# Side-chain swaps in a nanobody against a cyclophilin-like domain

The starting design was a 120-residue nanobody modelled against a cyclophilin-like domain-containing protein, possibly a single domain of it. All structures and binding outcomes here came from computation, not measurement.

Target sequence: METLNPPKLRISMGAQVLTATLYDNAAARDFAALLPLTLSLQDYAGTEKISDLPARLSTQGAPTGHTPAAGDLAYYAPWGNLALFYRPFRHSAGLVVLGKLEGDVEVFRAAGPVMVKLELLP

Starting design: EVQLVESGGRLVRTGGSLRLSCAASGLTSSDAYMSWFRQAPGKEREVVANIKWDSGKTWHADFVKGRFTISRDNAKNTVYLQMNSLKPEDTAVYYCARGNAGSATYYTHWGQGTQVTVSS

Backbone model:
Amino acid sequence: METLNPPKLRISMGAQVLTATLYDNAAARDFAALLPLTLSLQDYAGTEKISDLPARLSTQGAPTGHTPAAGDLAYYAPWGNLALFYRPFRHSAGLVVLGKLEGDVEVFRAAGPVMVKLELLP
Amino acid sequence: EVQLVESGGRLVRTGGSLRLSCAASGLTSSDAYMSWFRQAPGKEREVVANIKWDSGKTWHADFVKGRFTISRDNAKNTVYLQMNSLKPEDTAVYYCARGNAGSATYYTHWGQGTQVTVSS
Repeated sequence: METLNPPKLRISMGAQVLTATLYDNAAARDFAALLPLTLSLQDYAGTEKISDLPARLSTQGAPTGHTPAAGDLAYYAPWGNLALFYRPFRHSAGLVVLGKLEGDVEVFRAAGPVMVKLELLP
Repeated sequence: EVQLVESGGRLVRTGGSLRLSCAASGLTSSDAYMSWFRQAPGKEREVVANIKWDSGKTWHADFVKGRFTISRDNAKNTVYLQMNSLKPEDTAVYYCARGNAGSATYYTHWGQGTQVTVSS
């Protein structure tokens, strides 16, 4: 019997560190395969930080959209970007949830771009 | 003021082809993204295809890959959706939408829609 461990990642923003657990879906697997990444996250809509990804993710099997909650780590397929939600946002067609952030996501509310490093945890 | 006007929707038979057009007016600069959405009665709106205006890079939803192609004509400020191998489940109102990276929403302008009906 194999042990099933959901992938976890570390998100480092200067001295601050959060973790996230990825879901078992095609987009999340493609995202994990891109790590490690260093991204400059820009604020969008006062609800999320976003950055383009270096490759598009598969959305096979994904719902047509998602209504984000604070702590959602998501991929916006039409624009090809990672979205890290620190506030709820309205239902968005083409939004695919990748996983859930653990810890105080309010650290991402700060104005201006923020540099983060994302890496898989063993 | 930016206005988006879709055209080309009509009744077609299963297996047929159709090209939709979205004419943009009032634009004074390049858009970041132009997209096609569709919505069937009683269903949630779905994103169909997207084109990034500056690079010409495209994206198509899996349920239309190999059948639909988004394209653009910069000289006419027009976006097209070529729809081949149409199926009854493609029946919907199709909307053109515009968004840019600086927007407080993912899409800032929407057309009024054009009806596509695919008969068996």

Residues were numbered sequentially along each chain, not by an antibody scheme. The binder's Tyr33 (CDR1), Asn50 and Trp59 (CDR2) gathered around the target loop carrying Pro78 and Trp79. In CDR3, Tyr106 lay against target Tyr44 and Phe89, while Tyr107 met target Tyr76 and Trp79. Framework residues Glu44 and Val47 also reached the target.

## p.Ala101Arg

Ala101, in CDR3, only grazed target Tyr44. Replacing it with arginine gave a large predicted gain over the start, and the swap was carried forward. Arg101 lay against target Ile50 and Trp79 and formed a salt bridge with Asp52, while binder Tyr106 gained contact with target Ser92. Arginine probably suited the site because its long stem could cross nonpolar surface and deliver a positive charge to the acid.

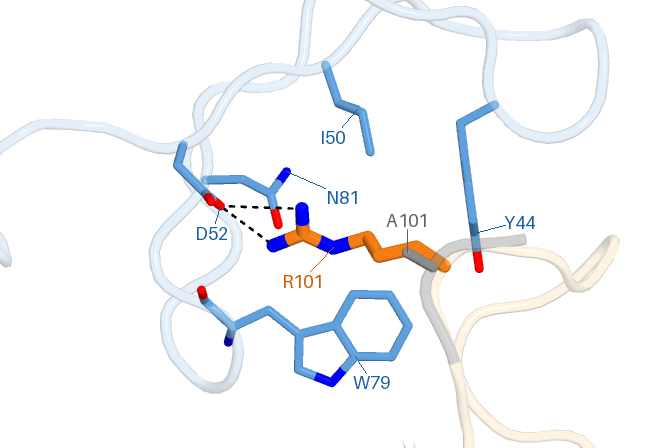
The p.Ala101Arg swap, with the old side chain gray, the new one orange, and target Tyr44, Ile50, Asp52, Trp79 and Asn81 blue. Each close-up shows one of several predicted models, with close polar atoms joined by dashes; the description keeps to bonds found in a majority of the models.

## p.Ala104Ile

Ala104, also in CDR3, made glancing contact with target Ala45 and Phe89. Predicted affinity rose with isoleucine, and this mutant became the best design so far. Ile104 touched the same residues just as lightly, so the contacts did not explain the gain.

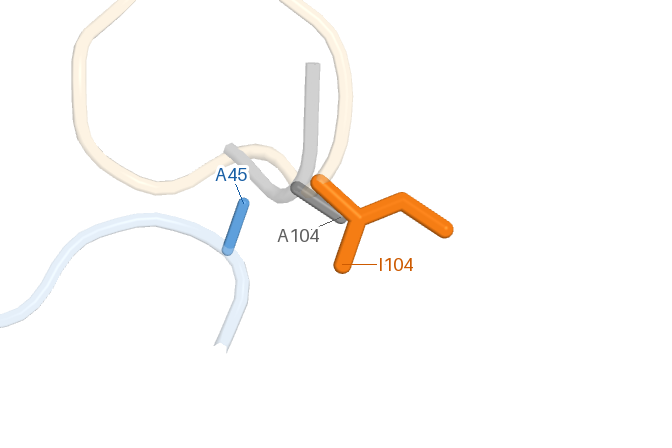
The p.Ala104Ile swap beside target Ala45.

## p.Arg101Glu

In the best design so far, Arg101 rested on target Ile50, Trp79 and Asn81, hydrogen-bonding to Asn81 and pairing with Asp52. Glutamate brought a large predicted loss. Glu101 put a negative charge near target Asp52, likely turning attraction into repulsion, and binder Tyr106 lost contact with target Ser92.

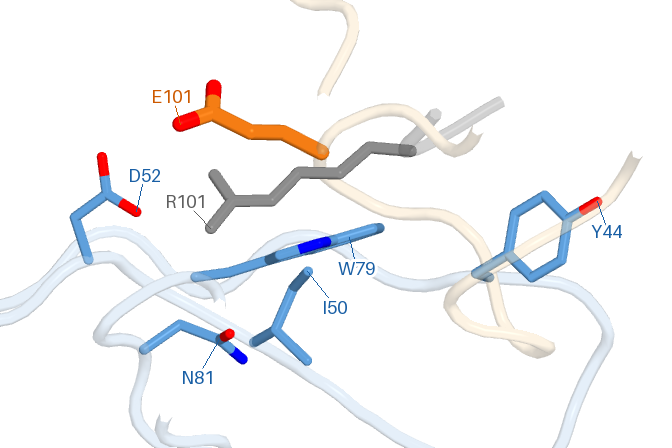
The p.Arg101Glu swap with target Ile50, Asp52, Trp79 and Asn81.

## p.Trp59Pro

Trp59, in CDR2, covered target Arg56, Ala77 and Pro78. With proline there, predicted affinity fell sharply. The mutant could not be placed reliably on the target, leaving its contacts unknown. Losing the broad ring or distorting the backbone could have been responsible.

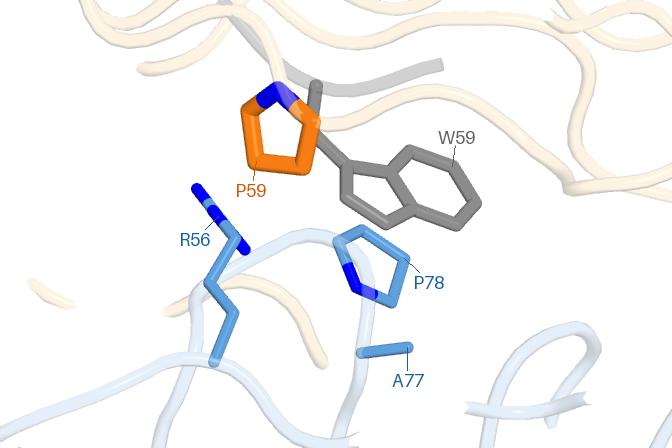
The p.Trp59Pro mutant laid onto the earlier design's pose, with target Arg56, Ala77 and Pro78.

## p.Thr105Pro

Thr105, in CDR3, leaned on target Arg90 and hydrogen-bonded through its backbone to target Tyr44. The swap produced a predicted loss. Pro105 kept the Arg90 contact, and binder Ile104 settled against target Ala45, but the hydrogen bond disappeared. Proline restricts the backbone and lacks an amide hydrogen, either of which might have cost that bond.

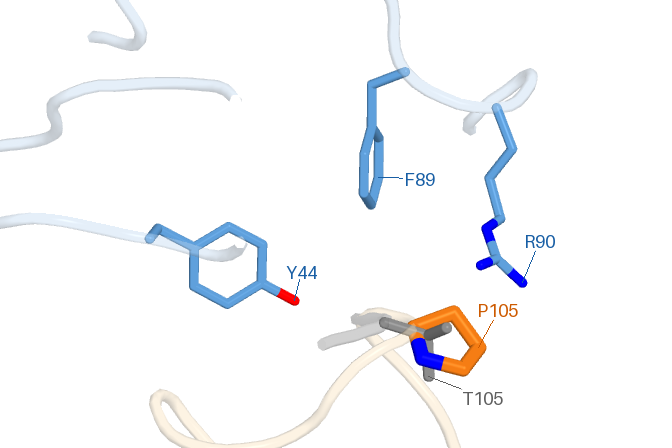
The p.Thr105Pro swap near target Tyr44, Phe89 and Arg90.

## p.Asn100Val

Asn100, in CDR3, brushed target Tyr44 and Trp79. Valine lowered predicted affinity. Its contacts were equally faint and offered no explanation, although branching close to the backbone may have disfavored the loop's shape.

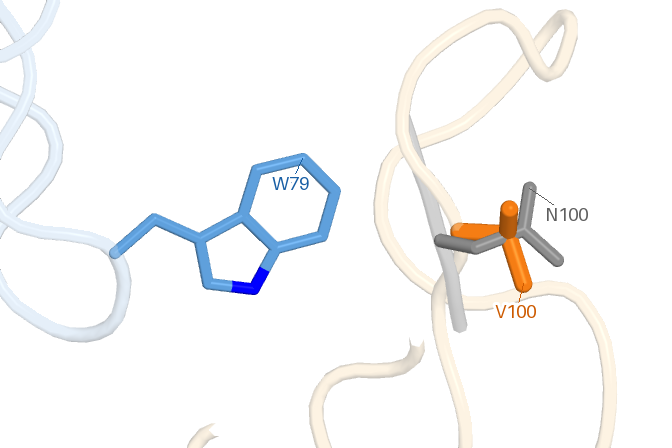
The p.Asn100Val swap beside target Trp79.

## p.Asn100Tyr

The same asparagine, at the fringe of target Tyr44 and Trp79, was changed to tyrosine. Predicted affinity stayed about level, and Asn100 was retained. The ring made no closer contact, which suggested that it was merely accommodated. Elsewhere, binder Asp62 gained a hydrogen bond to the backbone of target Thr59.

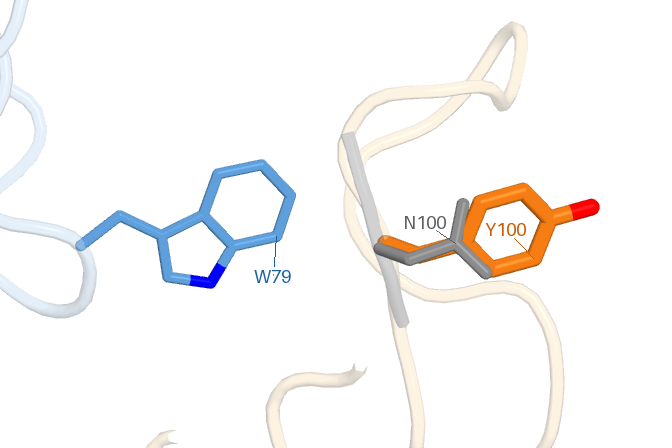
The p.Asn100Tyr swap beside target Trp79.

## p.Asn100Phe and p.Arg101Leu

This mutant replaced both the lightly engaged Asn100 and Arg101, the partner of target Asp52 and Asn81. A large predicted loss followed. Phe100 remained peripheral, while Leu101 lay against target Tyr44 and Trp79 without the salt bridge or hydrogen bond. Those missing bonds probably mattered, but this mutant alone could not separate the swaps.

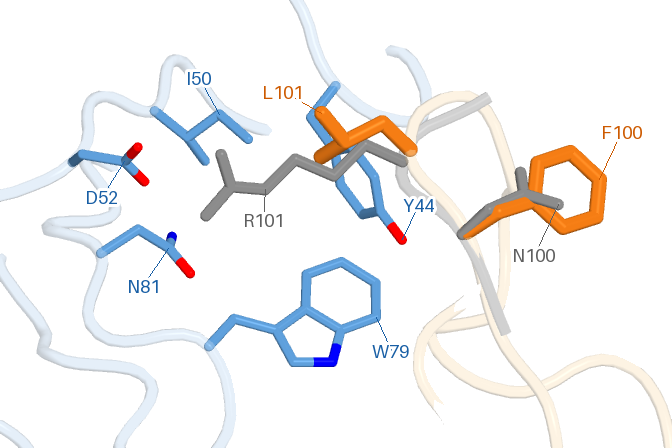
The p.Asn100Phe and p.Arg101Leu swaps with target Tyr44, Ile50, Asp52, Trp79 and Asn81.

## p.Gly99Asp

Gly99, in CDR3, sat just within reach of target Trp79. Predicted affinity fell steeply with aspartate. Asp99 only skimmed target Tyr76 and Trp79, while binder Tyr107 lost its packing and hydrogen bond with Trp79, and binder Tyr106 left target Ser92. A charged side chain where there had been none may have displaced the loop.

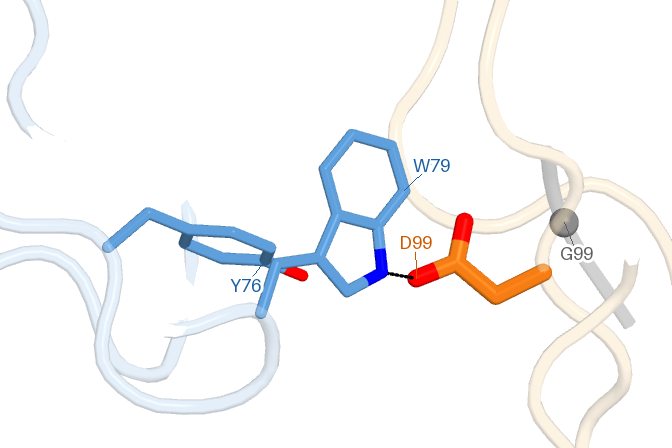
The p.Gly99Asp swap near target Tyr76 and Trp79.

## p.Tyr33Trp and p.Ser103Gly

Tyr33 in CDR1 rested against target Trp79, and Ser103 in CDR3 lightly touched target Tyr44. Together the swaps left predicted affinity essentially unchanged, and neither was kept. Both new residues made the same contacts as the old, and binder Asp62 again bonded to the backbone of target Thr59. One aromatic ring plausibly stood in for another, though offsetting effects could not be excluded.

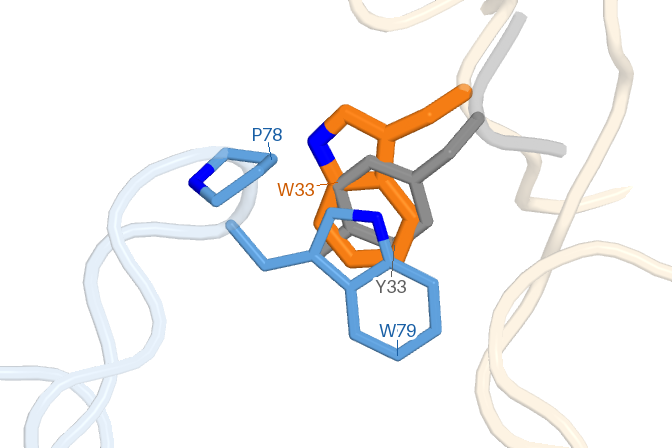
The p.Tyr33Trp swap with target Pro78 and Trp79.

## p.Tyr33Met

Methionine next replaced the Tyr33 ring that lay on target Trp79. The result was a large predicted loss. Met33 still reached Trp79, but binder Tyr107 lost its hydrogen bond to that residue, and binder Trp59 and Tyr106 parted from target Pro78 and Ser92, respectively. New contacts, from binder Glu44 to target His91 and binder Tyr107 to target Pro78, evidently did not compensate. A flat ring may have helped to seat the surrounding interface.

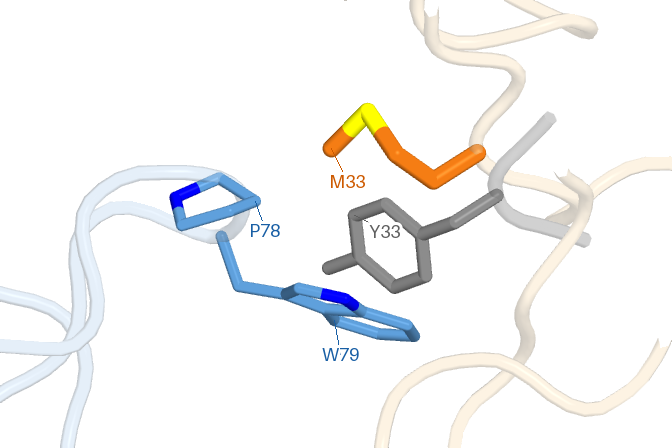
The p.Tyr33Met swap with target Pro78 and Trp79.

## p.Arg101Leu

Here leucine alone replaced Arg101, which spanned target Ile50, Asp52, Trp79 and Asn81. Predicted affinity fell. Leu101 retained only the Trp79 contact, presumably lacking the reach and charge for the rest. The loss was smaller than when p.Asn100Phe accompanied it, suggesting that Phe100 had added a cost in that pairing.

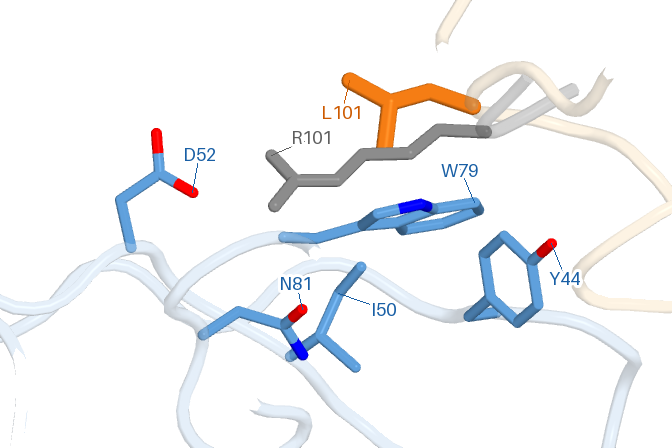
The p.Arg101Leu swap with target Ile50, Asp52, Trp79 and Asn81.

## p.Tyr33Ile

Tyr33, the neighbor of target Trp79, was changed to isoleucine. Predicted affinity dropped far below that of the best design so far. No dependable binding arrangement emerged, but the outcome, like that with methionine, suggested that nonpolar character could not substitute for an aromatic ring.

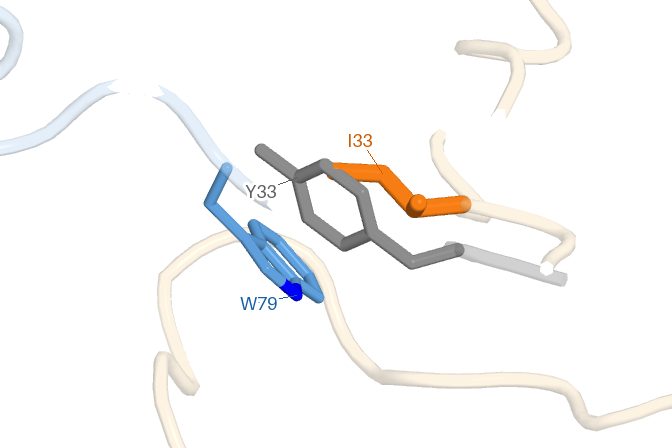
The p.Tyr33Ile swap beside target Trp79.

## p.Tyr106Gly

Tyr106, in CDR3, nestled among target Tyr44, Tyr76, Trp79, Phe89 and Ser92, hydrogen-bonding to Glu48 and, through its own backbone, to Tyr44. Removing its side chain caused a large predicted loss. Gly106 scarcely reached target Tyr44 and Trp79, and hydrogen bonds from binder Glu44 to target Thr64 and binder Thr105 to target Tyr44 also vanished. The ring had probably anchored the loop in this aromatic pocket.

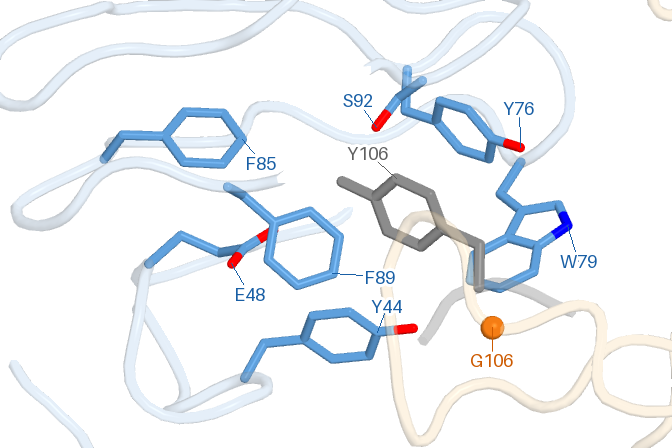
The p.Tyr106Gly swap among target Tyr44, Glu48, Tyr76, Trp79, Phe89 and Ser92.

## p.Tyr106Pro

Proline was then tried in place of Tyr106, which linked the target's aromatic cluster and Glu48. Again predicted affinity fell sharply. Pro106 met only target Phe89, binder Thr105 lost its bond to target Tyr44, and binder Phe37 left target Ala93. Proline's small ring apparently could neither fill the pocket nor supply its hydrogen bonds.

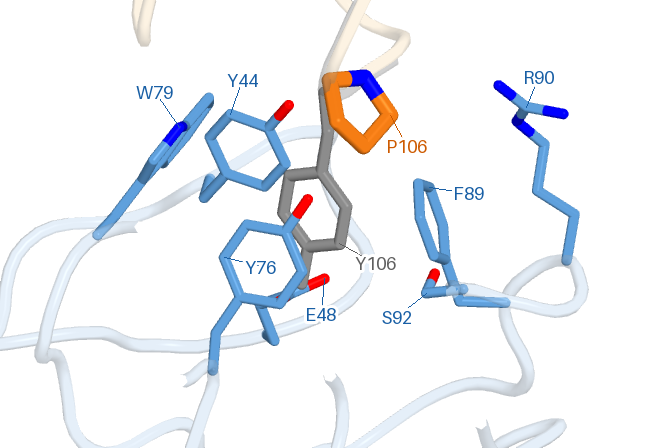
The p.Tyr106Pro swap among target Tyr44, Glu48, Tyr76, Trp79, Phe89 and Ser92.

## p.Arg101Phe

Phenylalanine took the place of Arg101, with its nonpolar contacts and its bonds to target Asp52 and Asn81. The predicted loss was large. Phe101 packed only against target Ile50, implying that bulk without arginine's charge and flexibility was insufficient.

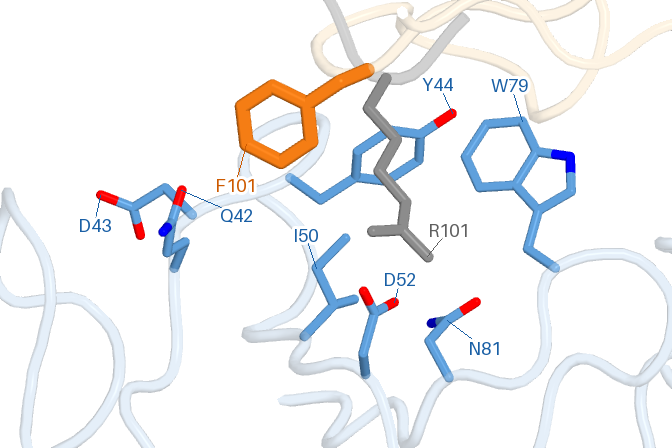
The p.Arg101Phe swap with target Tyr44, Ile50, Asp52, Trp79 and Asn81.

## p.Thr58Ile and p.Thr108Asp

Thr58, in CDR2, grazed target Arg56, whereas Thr108, in CDR3, had no persistent contact with the target. The pair yielded a predicted gain, and both swaps were kept. Ile58 remained marginal and Asp108 found no steady partner, so the contacts did not account for the gain, and neither swap could be credited alone.

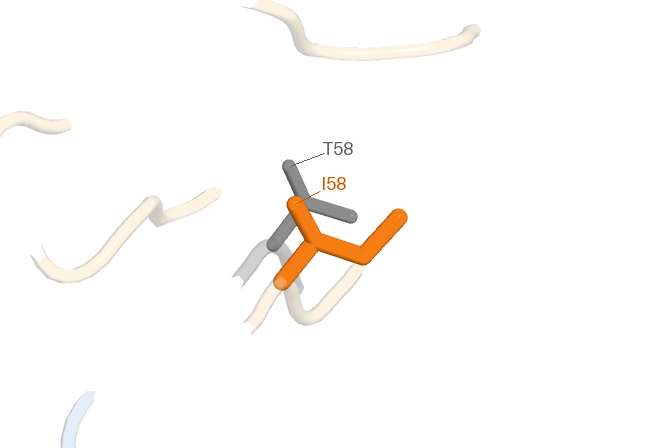
The p.Thr58Ile swap, with no target residue close enough to be drawn.

## The design carrying p.Thr58Ile, p.Ala101Arg, p.Ala104Ile and p.Thr108Asp

The last mutant ranked best overall, with a confidently modelled interface and a large predicted gain over the start.

Final design: EVQLVESGGRLVRTGGSLRLSCAASGLTSSDAYMSWFRQAPGKEREVVANIKWDSGKIWHADFVKGRFTISRDNAKNTVYLQMNSLKPEDTAVYYCARGNRGSITYYDHWGQGTQVTVSS

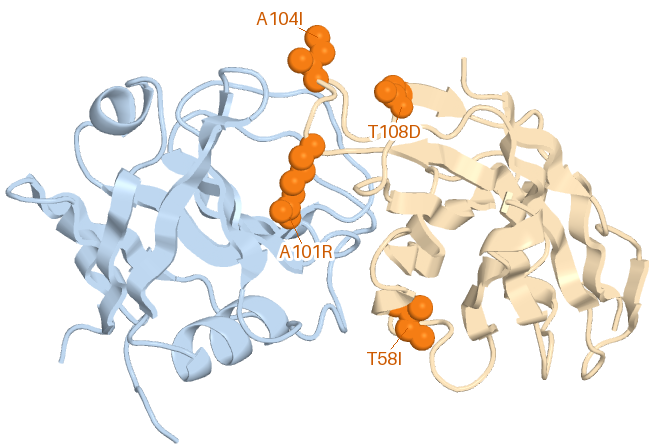
The whole final complex, with the target pale blue, the binder pale orange, and side chains that differ from the start as orange spheres.

## What the predictions favored

The predictions favored a binder that surrounded target Trp79 and satisfied the nearby acids. At binder position 101 this meant arginine, lying along target Ile50 and Trp79 and pairing with Asp52. At 106 it meant tyrosine, filling the aromatic pocket and bonding to target Glu48. Position 33 appeared to need an aromatic ring, and tryptophan at 59 covered target Arg56, Ala77 and Pro78, although only proline was compared with it. Binder Asn50 and Tyr107 also held the target's Pro78–Trp79 loop but were never varied. Ile104 and the Ile58–Asp108 pair were favored in the binder for reasons the contacts left unclear.

The predictions argued against acidic or purely nonpolar residues at binder position 101, aliphatic side chains at 33, glycine at 106, aspartate in place of Gly99, valine at 100, and proline at 59, 105 or 106.